# Substitutions in a nanobody against adenosylcobinamide kinase

The target is adenosylcobinamide kinase from Lachnospiraceae, possibly a single domain of the protein.

Target sequence: MELYIGGYAQGKLDYVLKKSGCGLDSVVDGALEDFADIGQGKEIINHFHEWFFLKLQQKEEPEKIIKQILSKRKDLIIISNEVGCGIVPMEETQREYRERLGRCLCDIAEKADRVERIISGLGQKIK

The site combines helical residues (His49, Glu50, Phe53, Leu54, Gln57, Gln94 and Tyr97), the strand residue Asp29, and loop residues (Tyr8, Ala31, Leu32, His47 and Glu91). The binder is a nanobody that meets this surface mainly through CDR3.

Starting nanobody: QVQLQESGGGLVQAGDSLRLSCAASGRGFSTKSMGWFRQAPGKEREFVAGISSDARSTHYADFVKGRFTISRDNVKNTVYLQMNSLKPEDTAVYYCAASIFQEARPREALYDYWGQGTQVTVSS

A model of the two together, with the target as the first chain:
């Protein structure tokens, strides 16, 4: 599986679609959809960081959920915003979210075959 | 933590215009996307309009149909909703909301800061 990260409005989805050759129909939007039982026609999880936030709000364990999904689907592409460059949230909920998402993304990156950072529509291979 | 206060609601006639304001106090307004939601009696709260943290992206619910415009002023820490061609079905309490994410989504659960609401009543 592959992981693509970057900041807000860096063109991550467009970059991944072009590189993978996948169409929009293969994309699951983590801001709008649950993907715990992802179908074979879905190849890309976009907005993973927003899905993660929603799961924490629901008092679920998103780290366990994604680990279980990735054990069954080794071919997925995950797109997420990066956490926490230079700004520390003042609220406990924001701090917990950033810490848990950051650790989860590190665990995903360790297991990924490819990790890229997207800056202004350009990919930087990290792994 | 950001705190939000709406103003500008009131009683108007169908066809009138109204401008809602949402003043933000506290920290972090400019890093948050903002949304307007509304709730009519007996109905679920629904998304009206959203604006990204940098004001470069806006979203509108289908029922808006070009009648409403969302804007923001990051110097004054204020979000606006200009409502034109108002209809009786626009009668609702309007809520200002903020999200820790820079992109505004039409999903209520992604907004964690809320104002008290302002009543808009449109008579026929």
């Amino acid at each position: 599986m592959e992981l693509y990260i970057g900041g807000y409005a860096q063109g991550k989805l467009d970059y991944v679609l072009k590189k993978s050759g996948c169409g929009l129909d293969s994309v699951v939007d983590g801001a709008l959809e649950d993907f715990a039982d992802i179908g074979q026609g879905k190849e890309i999880i976009n907005h993973f960081h927003e899905w993660f936030f929603l799961k924490l709000q629901q008092k679920e364990e998103p780290e366990k959920i994604i680990k279980q999904i990735l054990s069954k689907r080794k071919d997925l592409i995950i797109i997420s915003n990066e956490v926490g460059c230079g700004i520390v949230p003042m609220e406990e909920t924001q701090r917990e979210y950033r810490e848990r998402l950051g650790r989860c993304l590190c665990d995903i990156a360790e297991k990924a075959d490819r990790v890229e950072r997207i800056i202004s529509g350009l990919g930087q291979k990290i792994k | 933590q950001v705190q939000l206060q709406e103003s500008g609601g009131g009683l108007v006639q169908a066809g009138d215009s109204l401008r809602l304001s949402c003043a933000a106090s506290g920290r972090g307004f400019s890093t948050k996307s903002m949304g307007w939601f509304r709730q009519a009696p007996g109905k679920e709260r629904e998304f009206v309009a959203g604006i990204s943290s940098d004001a470069r992206s806006t979203h509108y619910a289908d029922f808006v149909k070009g009648r409403f415009t969302i804007s923001r002023d990051n110097v004054k820490n204020t979000v606006y909703l200009q409502m034109n061609s108002l209809k009786p079905e626009d009668t609702a309490v309007y809520y200002c909301a903020a999200s820790i994410f820079q992109e505004a989504r039409p999903r209520e659960a992604l907004y964690d800061y809320w104002g008290q609401g302002t009543q808009v009543t449109v008579s026929s």

Numbering runs sequentially along each chain and follows no antibody scheme. Every structure and binding effect here, however believable, is computed rather than measured. Each mutant is made from and compared with the baseline, the best design so far.

## S52T

What follows when the binder's CDR2 residue Ser52 gains a methyl group in S52T?

Prediction: The mutant scores level with the baseline and is set aside. Serine and threonine both only graze the target's Tyr8, so the methyl appears to add nothing. Elsewhere, the binder's Arg105 loses its packing against the target's Glu50, at no evident cost.

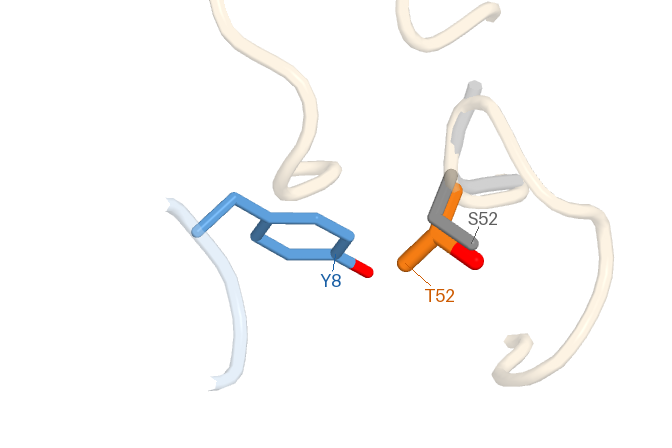
S52T beside the target's Tyr8, with the old side chain in gray, the new one in orange and target residues in blue. Dashes in these pictures mark polar contacts in a single prediction; the text follows the consensus of the predictions, so the two can differ.

## E103Q

How does E103Q, which removes a negative charge from CDR3, affect the design?

Prediction: The substitution is computed to be neutral and is not kept. The binder's Glu103 rests against the target's Tyr8, whereas glutamine only brushes it, and binder Arg105 again loses its packing with target Glu50. Neither the charge nor the closer fit at 103 seems essential.

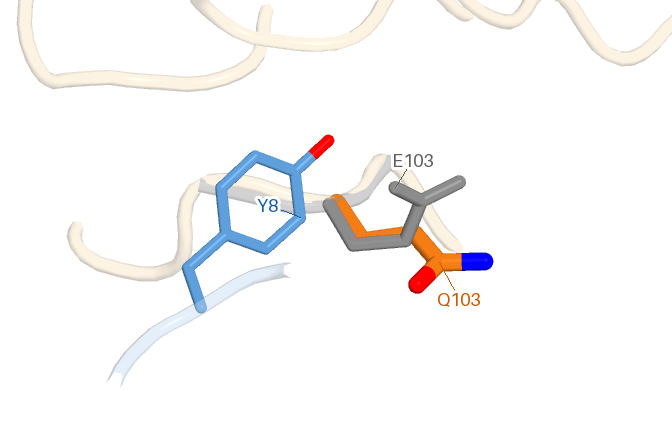
E103Q near the target's Tyr8.

## S52Q

What does a longer polar side chain do in CDR2, as in S52Q?

Prediction: The mutant is predicted to bind about as well as the baseline, which stays. Glutamine forms a hydrogen bond with the target's Tyr8, which serine only skims, and binder Asp112 settles against target Phe53. However, binder Arg105 loses packing with target His47 and Glu50, so the gains and losses may cancel.

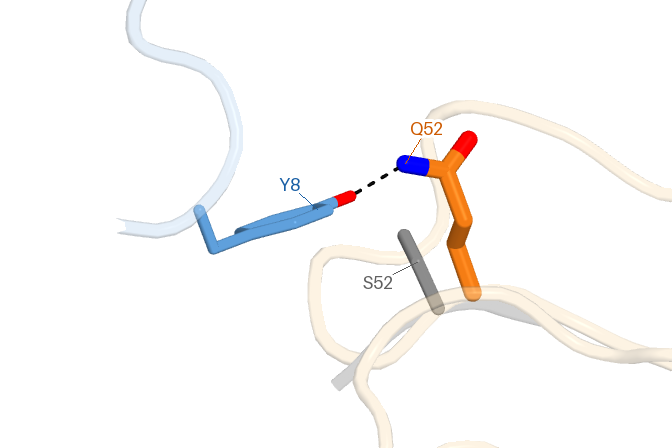
S52Q with the target's Tyr8.

## F101P and Q102Y

How does the nanobody fare with the adjacent CDR3 substitutions F101P and Q102Y?

Prediction: It is a far poorer predicted binder, and the pair is dropped. In the baseline, binder Phe101 nestles among the target's His49, Glu50, Phe53 and Tyr97, while binder Gln102 lies against target Tyr8. The mutant cannot be placed reliably, so its contacts are unknown. Proline removes a broad ring and restricts the backbone, a plausible cause, but the tyrosine may contribute too.

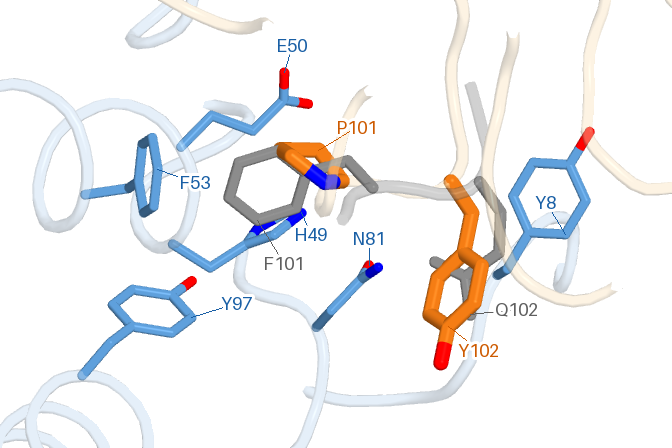
F101P and Q102Y laid onto the earlier design's pose, with the target's Tyr8, His49, Glu50, Phe53, Asn81 and Tyr97.

## F101L, R107H and D112Y

What is the combined effect of F101L, R107H and D112Y, all in CDR3?

Prediction: The mutant scores far below the baseline and is discarded. Leucine at binder position 101 still meets the target's Glu50 and Phe53 but misses His49 and Tyr97. Histidine at 107 retains target Leu54 while giving up arginine's contact with Leu32 and its hydrogen bond to the Ala31 backbone. Binder Arg105 also loses packing against target His47.

Tyrosine at 112 adds packing and a hydrogen bond with target Thr93, evidently too little to compensate. This mutant alone cannot apportion the loss.

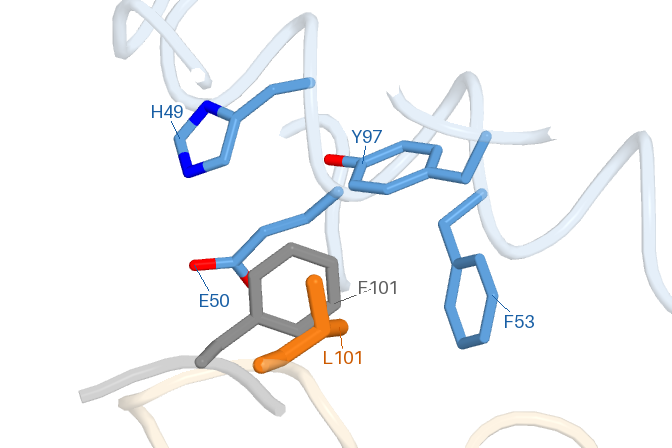
F101L among the target's His49, Glu50, Phe53 and Tyr97.

## F101Y, E103L and R105S

Where do the CDR3 substitutions F101Y, E103L and R105S leave the design?

Prediction: It is predicted to bind much worse, and none is retained. No dependable binding geometry emerges. In the baseline, binder Arg105 lies along the target's Ala31, His47 and Glu50, with a hydrogen bond to the histidine and a salt bridge to the glutamate. Serine has neither the reach nor the charge for this role. The added hydroxyl at 101 could also fit badly, and the leucine at 103 cannot be cleared of blame.

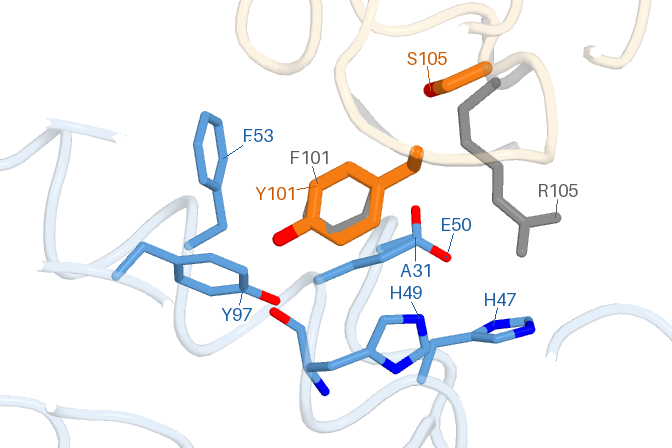
F101Y and R105S laid onto the earlier design's pose, with the target's Ala31, His47, His49, Glu50, Phe53 and Tyr97.

## D112H

What happens when D112H exchanges a CDR3 carboxylate for an imidazole ring?

Prediction: The mutant is on a par with the baseline by the score and is not adopted. The binder's Asp112 only grazes target Phe53 and Gln57. Histidine forms hydrogen bonds with target Thr93 and Gln94, and binder Arg105 gains a salt bridge to target Asp29. These bonds bring no net benefit, perhaps because exposed polar groups are already well served by water.

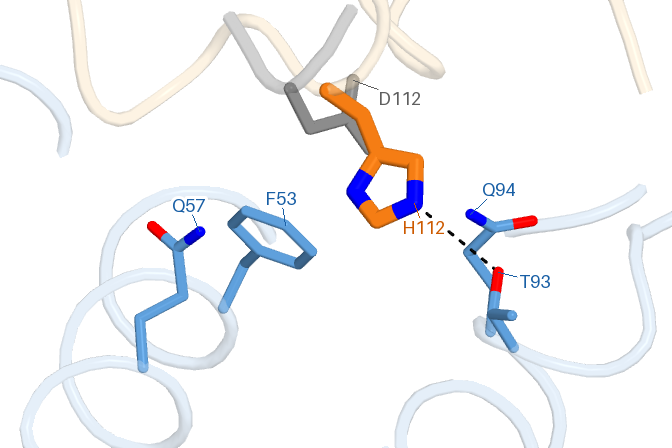
D112H with the target's Phe53, Gln57, Thr93 and Gln94.

## Y113W

How does a larger aromatic side chain perform at the end of CDR3, in Y113W?

Prediction: This is an equivalent predicted binder, so tyrosine stays. The binder's Tyr113 lies against the target's Glu91 and forms hydrogen bonds with Glu91 and Gln94. Tryptophan keeps the packing without either bond, suggesting that ring contact matters more here than the hydroxyl.

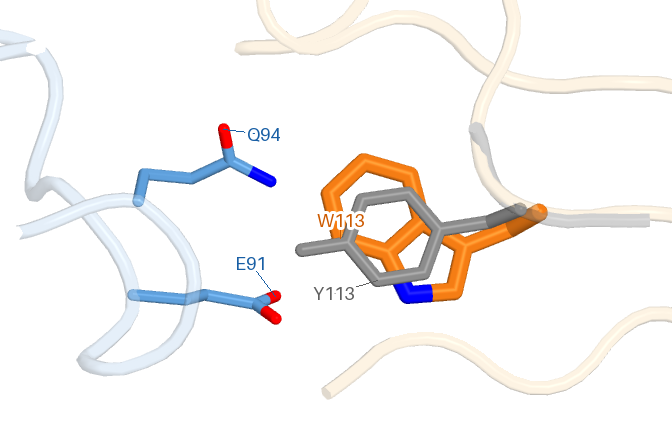
Y113W beside the target's Glu91 and Gln94.

## R27Q and D112T

What comes of pairing R27Q in CDR1 with D112T in CDR3?

Prediction: The mutant scores above the baseline and replaces it. Binder Arg27 only skims the target's Met90, and glutamine has no persistent partner. Threonine at 112 lightly touches target Phe53 and Gln94, where aspartate brushes Phe53 and Gln57. These contacts do not explain the gain, and neither substitution can be credited separately.

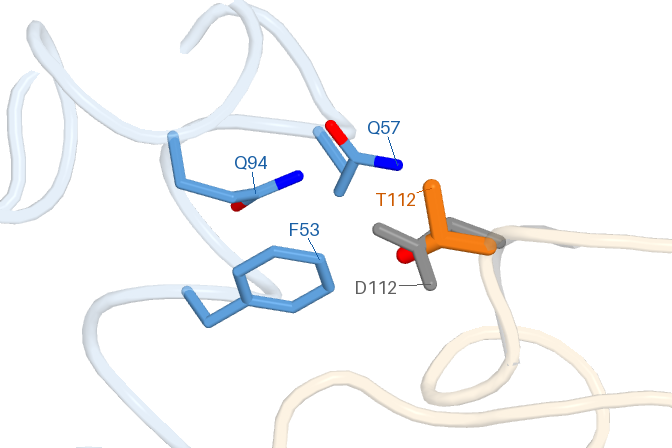
D112T near the target's Phe53, Gln57 and Gln94.

## Q102G, A109Y and T112P

How does CDR3 respond to Q102G, A109Y and T112P together?

Prediction: The combination is computed to be unfavorable and is dropped. Several contacts appear: the binder's new Tyr109 leans on target Gln57 and Gln58, and its Pro112 on Phe53. Binder Glu103 gains a hydrogen bond to target Tyr8, Arg107 gains one to the Leu32 backbone, and Leu110 reaches Ala31.

Against this, glycine at 102 gives up most of glutamine's contact with target Tyr8, and binder Asp54 loses both its packing and its hydrogen bond there. The looser hold on Tyr8 may outweigh the additions.

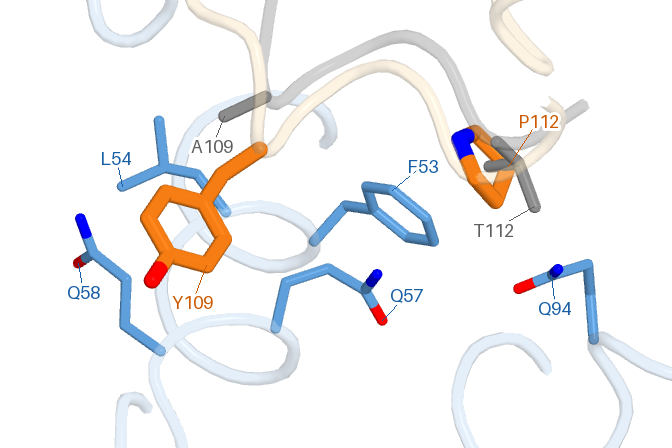
A109Y and T112P with the target's Phe53, Leu54, Gln57, Gln58 and Gln94.

## I100L and R105L

What results from placing two leucines in CDR3 through I100L and R105L?

Prediction: The mutant is greatly inferior by the score, and the baseline stands. Leucine at binder position 100 keeps isoleucine's contacts with target Phe53 and Gln94 but loses Tyr97. At 105, leucine merely brushes target Glu50, forfeiting arginine's salt bridge there, its hydrogen bond to His47 and its packing with Ala31 and His47. Binder Arg107 also shifts from target Leu54 to Leu32. Losing the polar network at 105 is the likelier cause, though the substitutions are not separated.

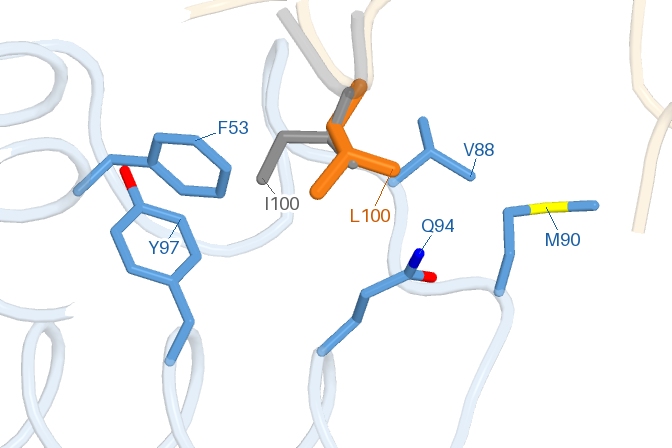
I100L among the target's Phe53, Val88, Met90, Gln94 and Tyr97.

## R107P

What does R107P do by putting a rigid ring in place of a long, charged CDR3 side chain?

Prediction: The mutant is a better predicted binder and becomes the baseline. Binder Arg107 forms a hydrogen bond with the target's Ala31 backbone and lies against Leu54, whereas proline sits against Leu32. Nearby, binder Arg105 trades packing with target Ala31 for a salt bridge to Asp29, and binder Leu110 gains contact with target Glu50. Proline plausibly suits the nonpolar Leu32 while holding the loop in a useful shape.

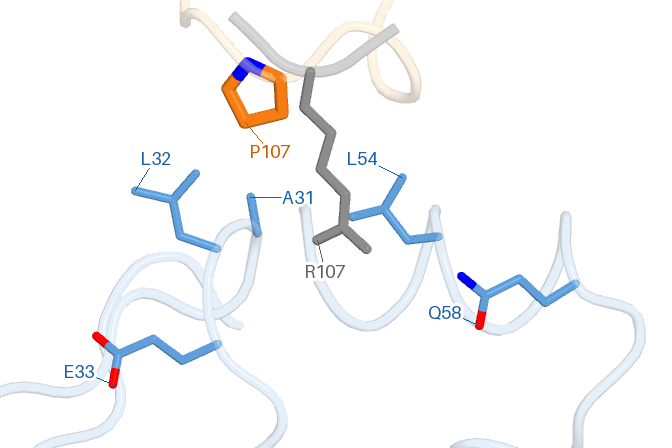
R107P with the target's Ala31, Leu32, Glu33, Leu54 and Gln58.

## G28D, P106T and A109G

What is the effect of G28D in CDR1 together with P106T and A109G in CDR3?

Prediction: The mutant is superior by the score, and all three carry forward. Binder position 28 has no lasting target contact before or after. Threonine at 106 just reaches target Leu32, where proline has no steady partner, and glycine at 109 skims target Phe53, Leu54 and Gln57 as alanine does. Binder Tyr113 gains a hydrogen bond to target Gln94, while binder Lys32 loses a salt bridge to target Glu91. These small shifts offer no clear explanation, though added backbone freedom may help CDR3 settle.

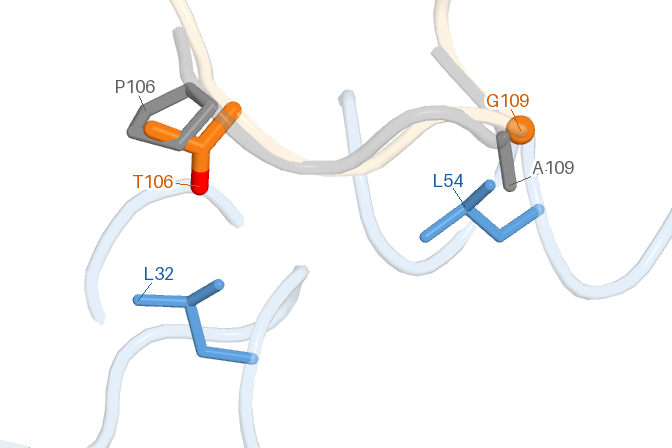
A109G and P106T near the target's Leu32 and Leu54.

## F101L

How does the CDR3 substitution F101L behave on its own?

Prediction: It is computed to be strongly unfavorable, so phenylalanine stays. Leucine keeps the target's Glu50, Phe53 and Tyr97 but loses His49. Binder Glu103 also loses a hydrogen bond to target His47, and binder Arg105 its packing with His47 and Glu50. New contacts from binder Asp28, against target Pro89 and to the Met90 and Glu91 backbones, do not make up for this.

Hydrophobicity alone is apparently insufficient. The flat phenyl ring probably fills this aromatic-lined site and steadies its neighbors, consistent with the large loss in every mutant that replaces it.

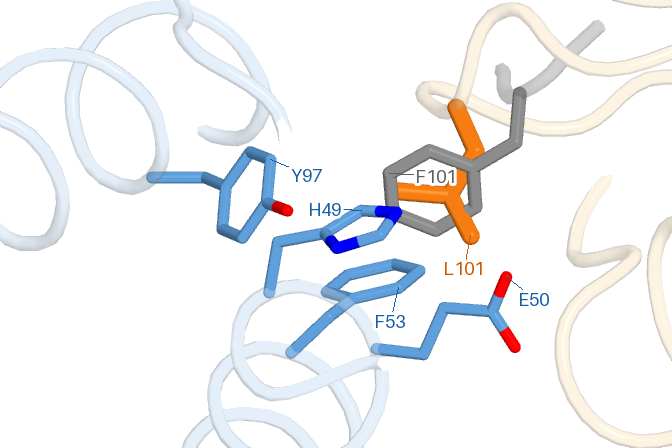
F101L with the target's His49, Glu50, Phe53 and Tyr97.

## I100T

What changes when I100T makes this CDR3 side chain smaller and more polar?

Prediction: The mutant scores about the same as the baseline and is not kept. Binder Ile100 contacts the target's Phe53, Gln94 and Tyr97, while threonine retains only Gln94. Binder Tyr113 also loses its hydrogen bond to Gln94. Those contacts seem dispensable, which supports the inference that R105L drives the loss in the double-leucine mutant.

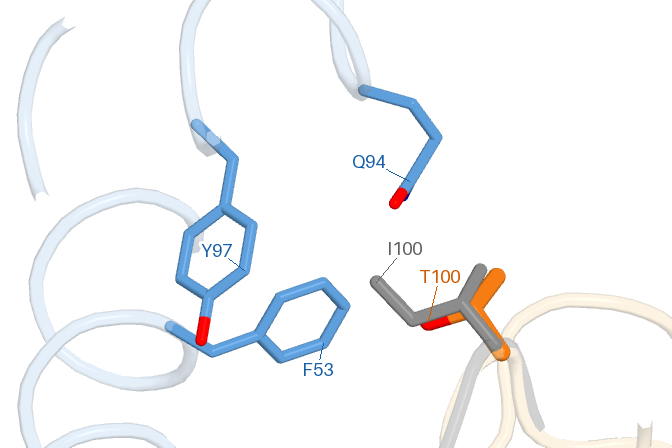
I100T beside the target's Phe53, Gln94 and Tyr97.

## G109P and Y113L

How does the design fare with G109P and Y113L in CDR3?

Prediction: It is predicted to bind far worse, and both are discarded. Proline at binder position 109 grazes target Leu54 and Gln57 but, unlike glycine, not Phe53. Leucine at 113 has no stable partner, losing tyrosine's packing with target Glu91 and hydrogen bond to Gln94. Binder Leu110 and Thr112 move against target Phe53, but binder Ser52 and Asp54 lose their hydrogen bonds to target Tyr8, and Asp54 its packing too. Either the stiffened loop or the missing aromatic ring could be responsible.

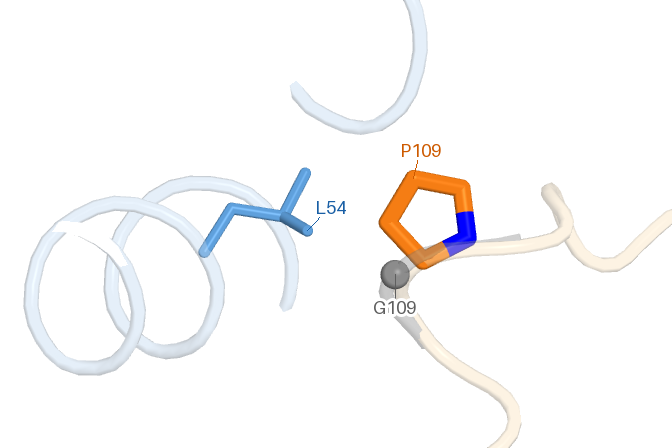
G109P near the target's Leu54.

## The resulting design

The best design carries R27Q, G28D, P106T, R107P, A109G and D112T. It is predicted to bind far better than the starting nanobody, and its interface is modelled with confidence.

Final nanobody: QVQLQESGGGLVQAGDSLRLSCAASGQDFSTKSMGWFRQAPGKEREFVAGISSDARSTHYADFVKGRFTISRDNVKNTVYLQMNSLKPEDTAVYYCAASIFQEARTPEGLYTYWGQGTQVTVSS

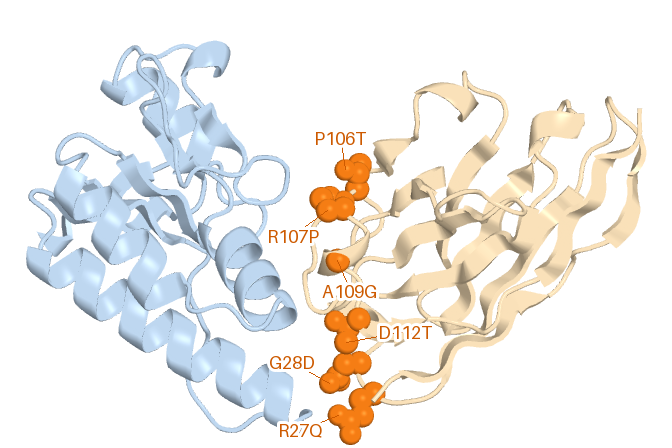
The whole final complex, with the target in pale blue, the binder in pale orange and side chains that differ from the start as orange spheres.

## What this target wants from a binder

The predictions favor phenylalanine at binder position 101, set among the target's His49, Glu50, Phe53 and Tyr97. They also favor a long, positive side chain at 105, where arginine bridges target Asp29 and Glu50 and forms a hydrogen bond with His47, although this position is never changed alone. Proline suits 107, against target Ala31 and Leu32, and either tyrosine or tryptophan serves at 113, beside target Glu91. Binder Asp54 and Gln102 appear worth keeping against target Tyr8.

Binder positions 52, 100, 103 and 112 tolerate the single polar substitutions tried. A small residue seems preferable at 109, though that evidence comes only from combinations. The predictions argue against replacing the ring at 101, removing the charge at 105, loosening the hold on target Tyr8, or assuming that extra hydrogen bonds make a better design.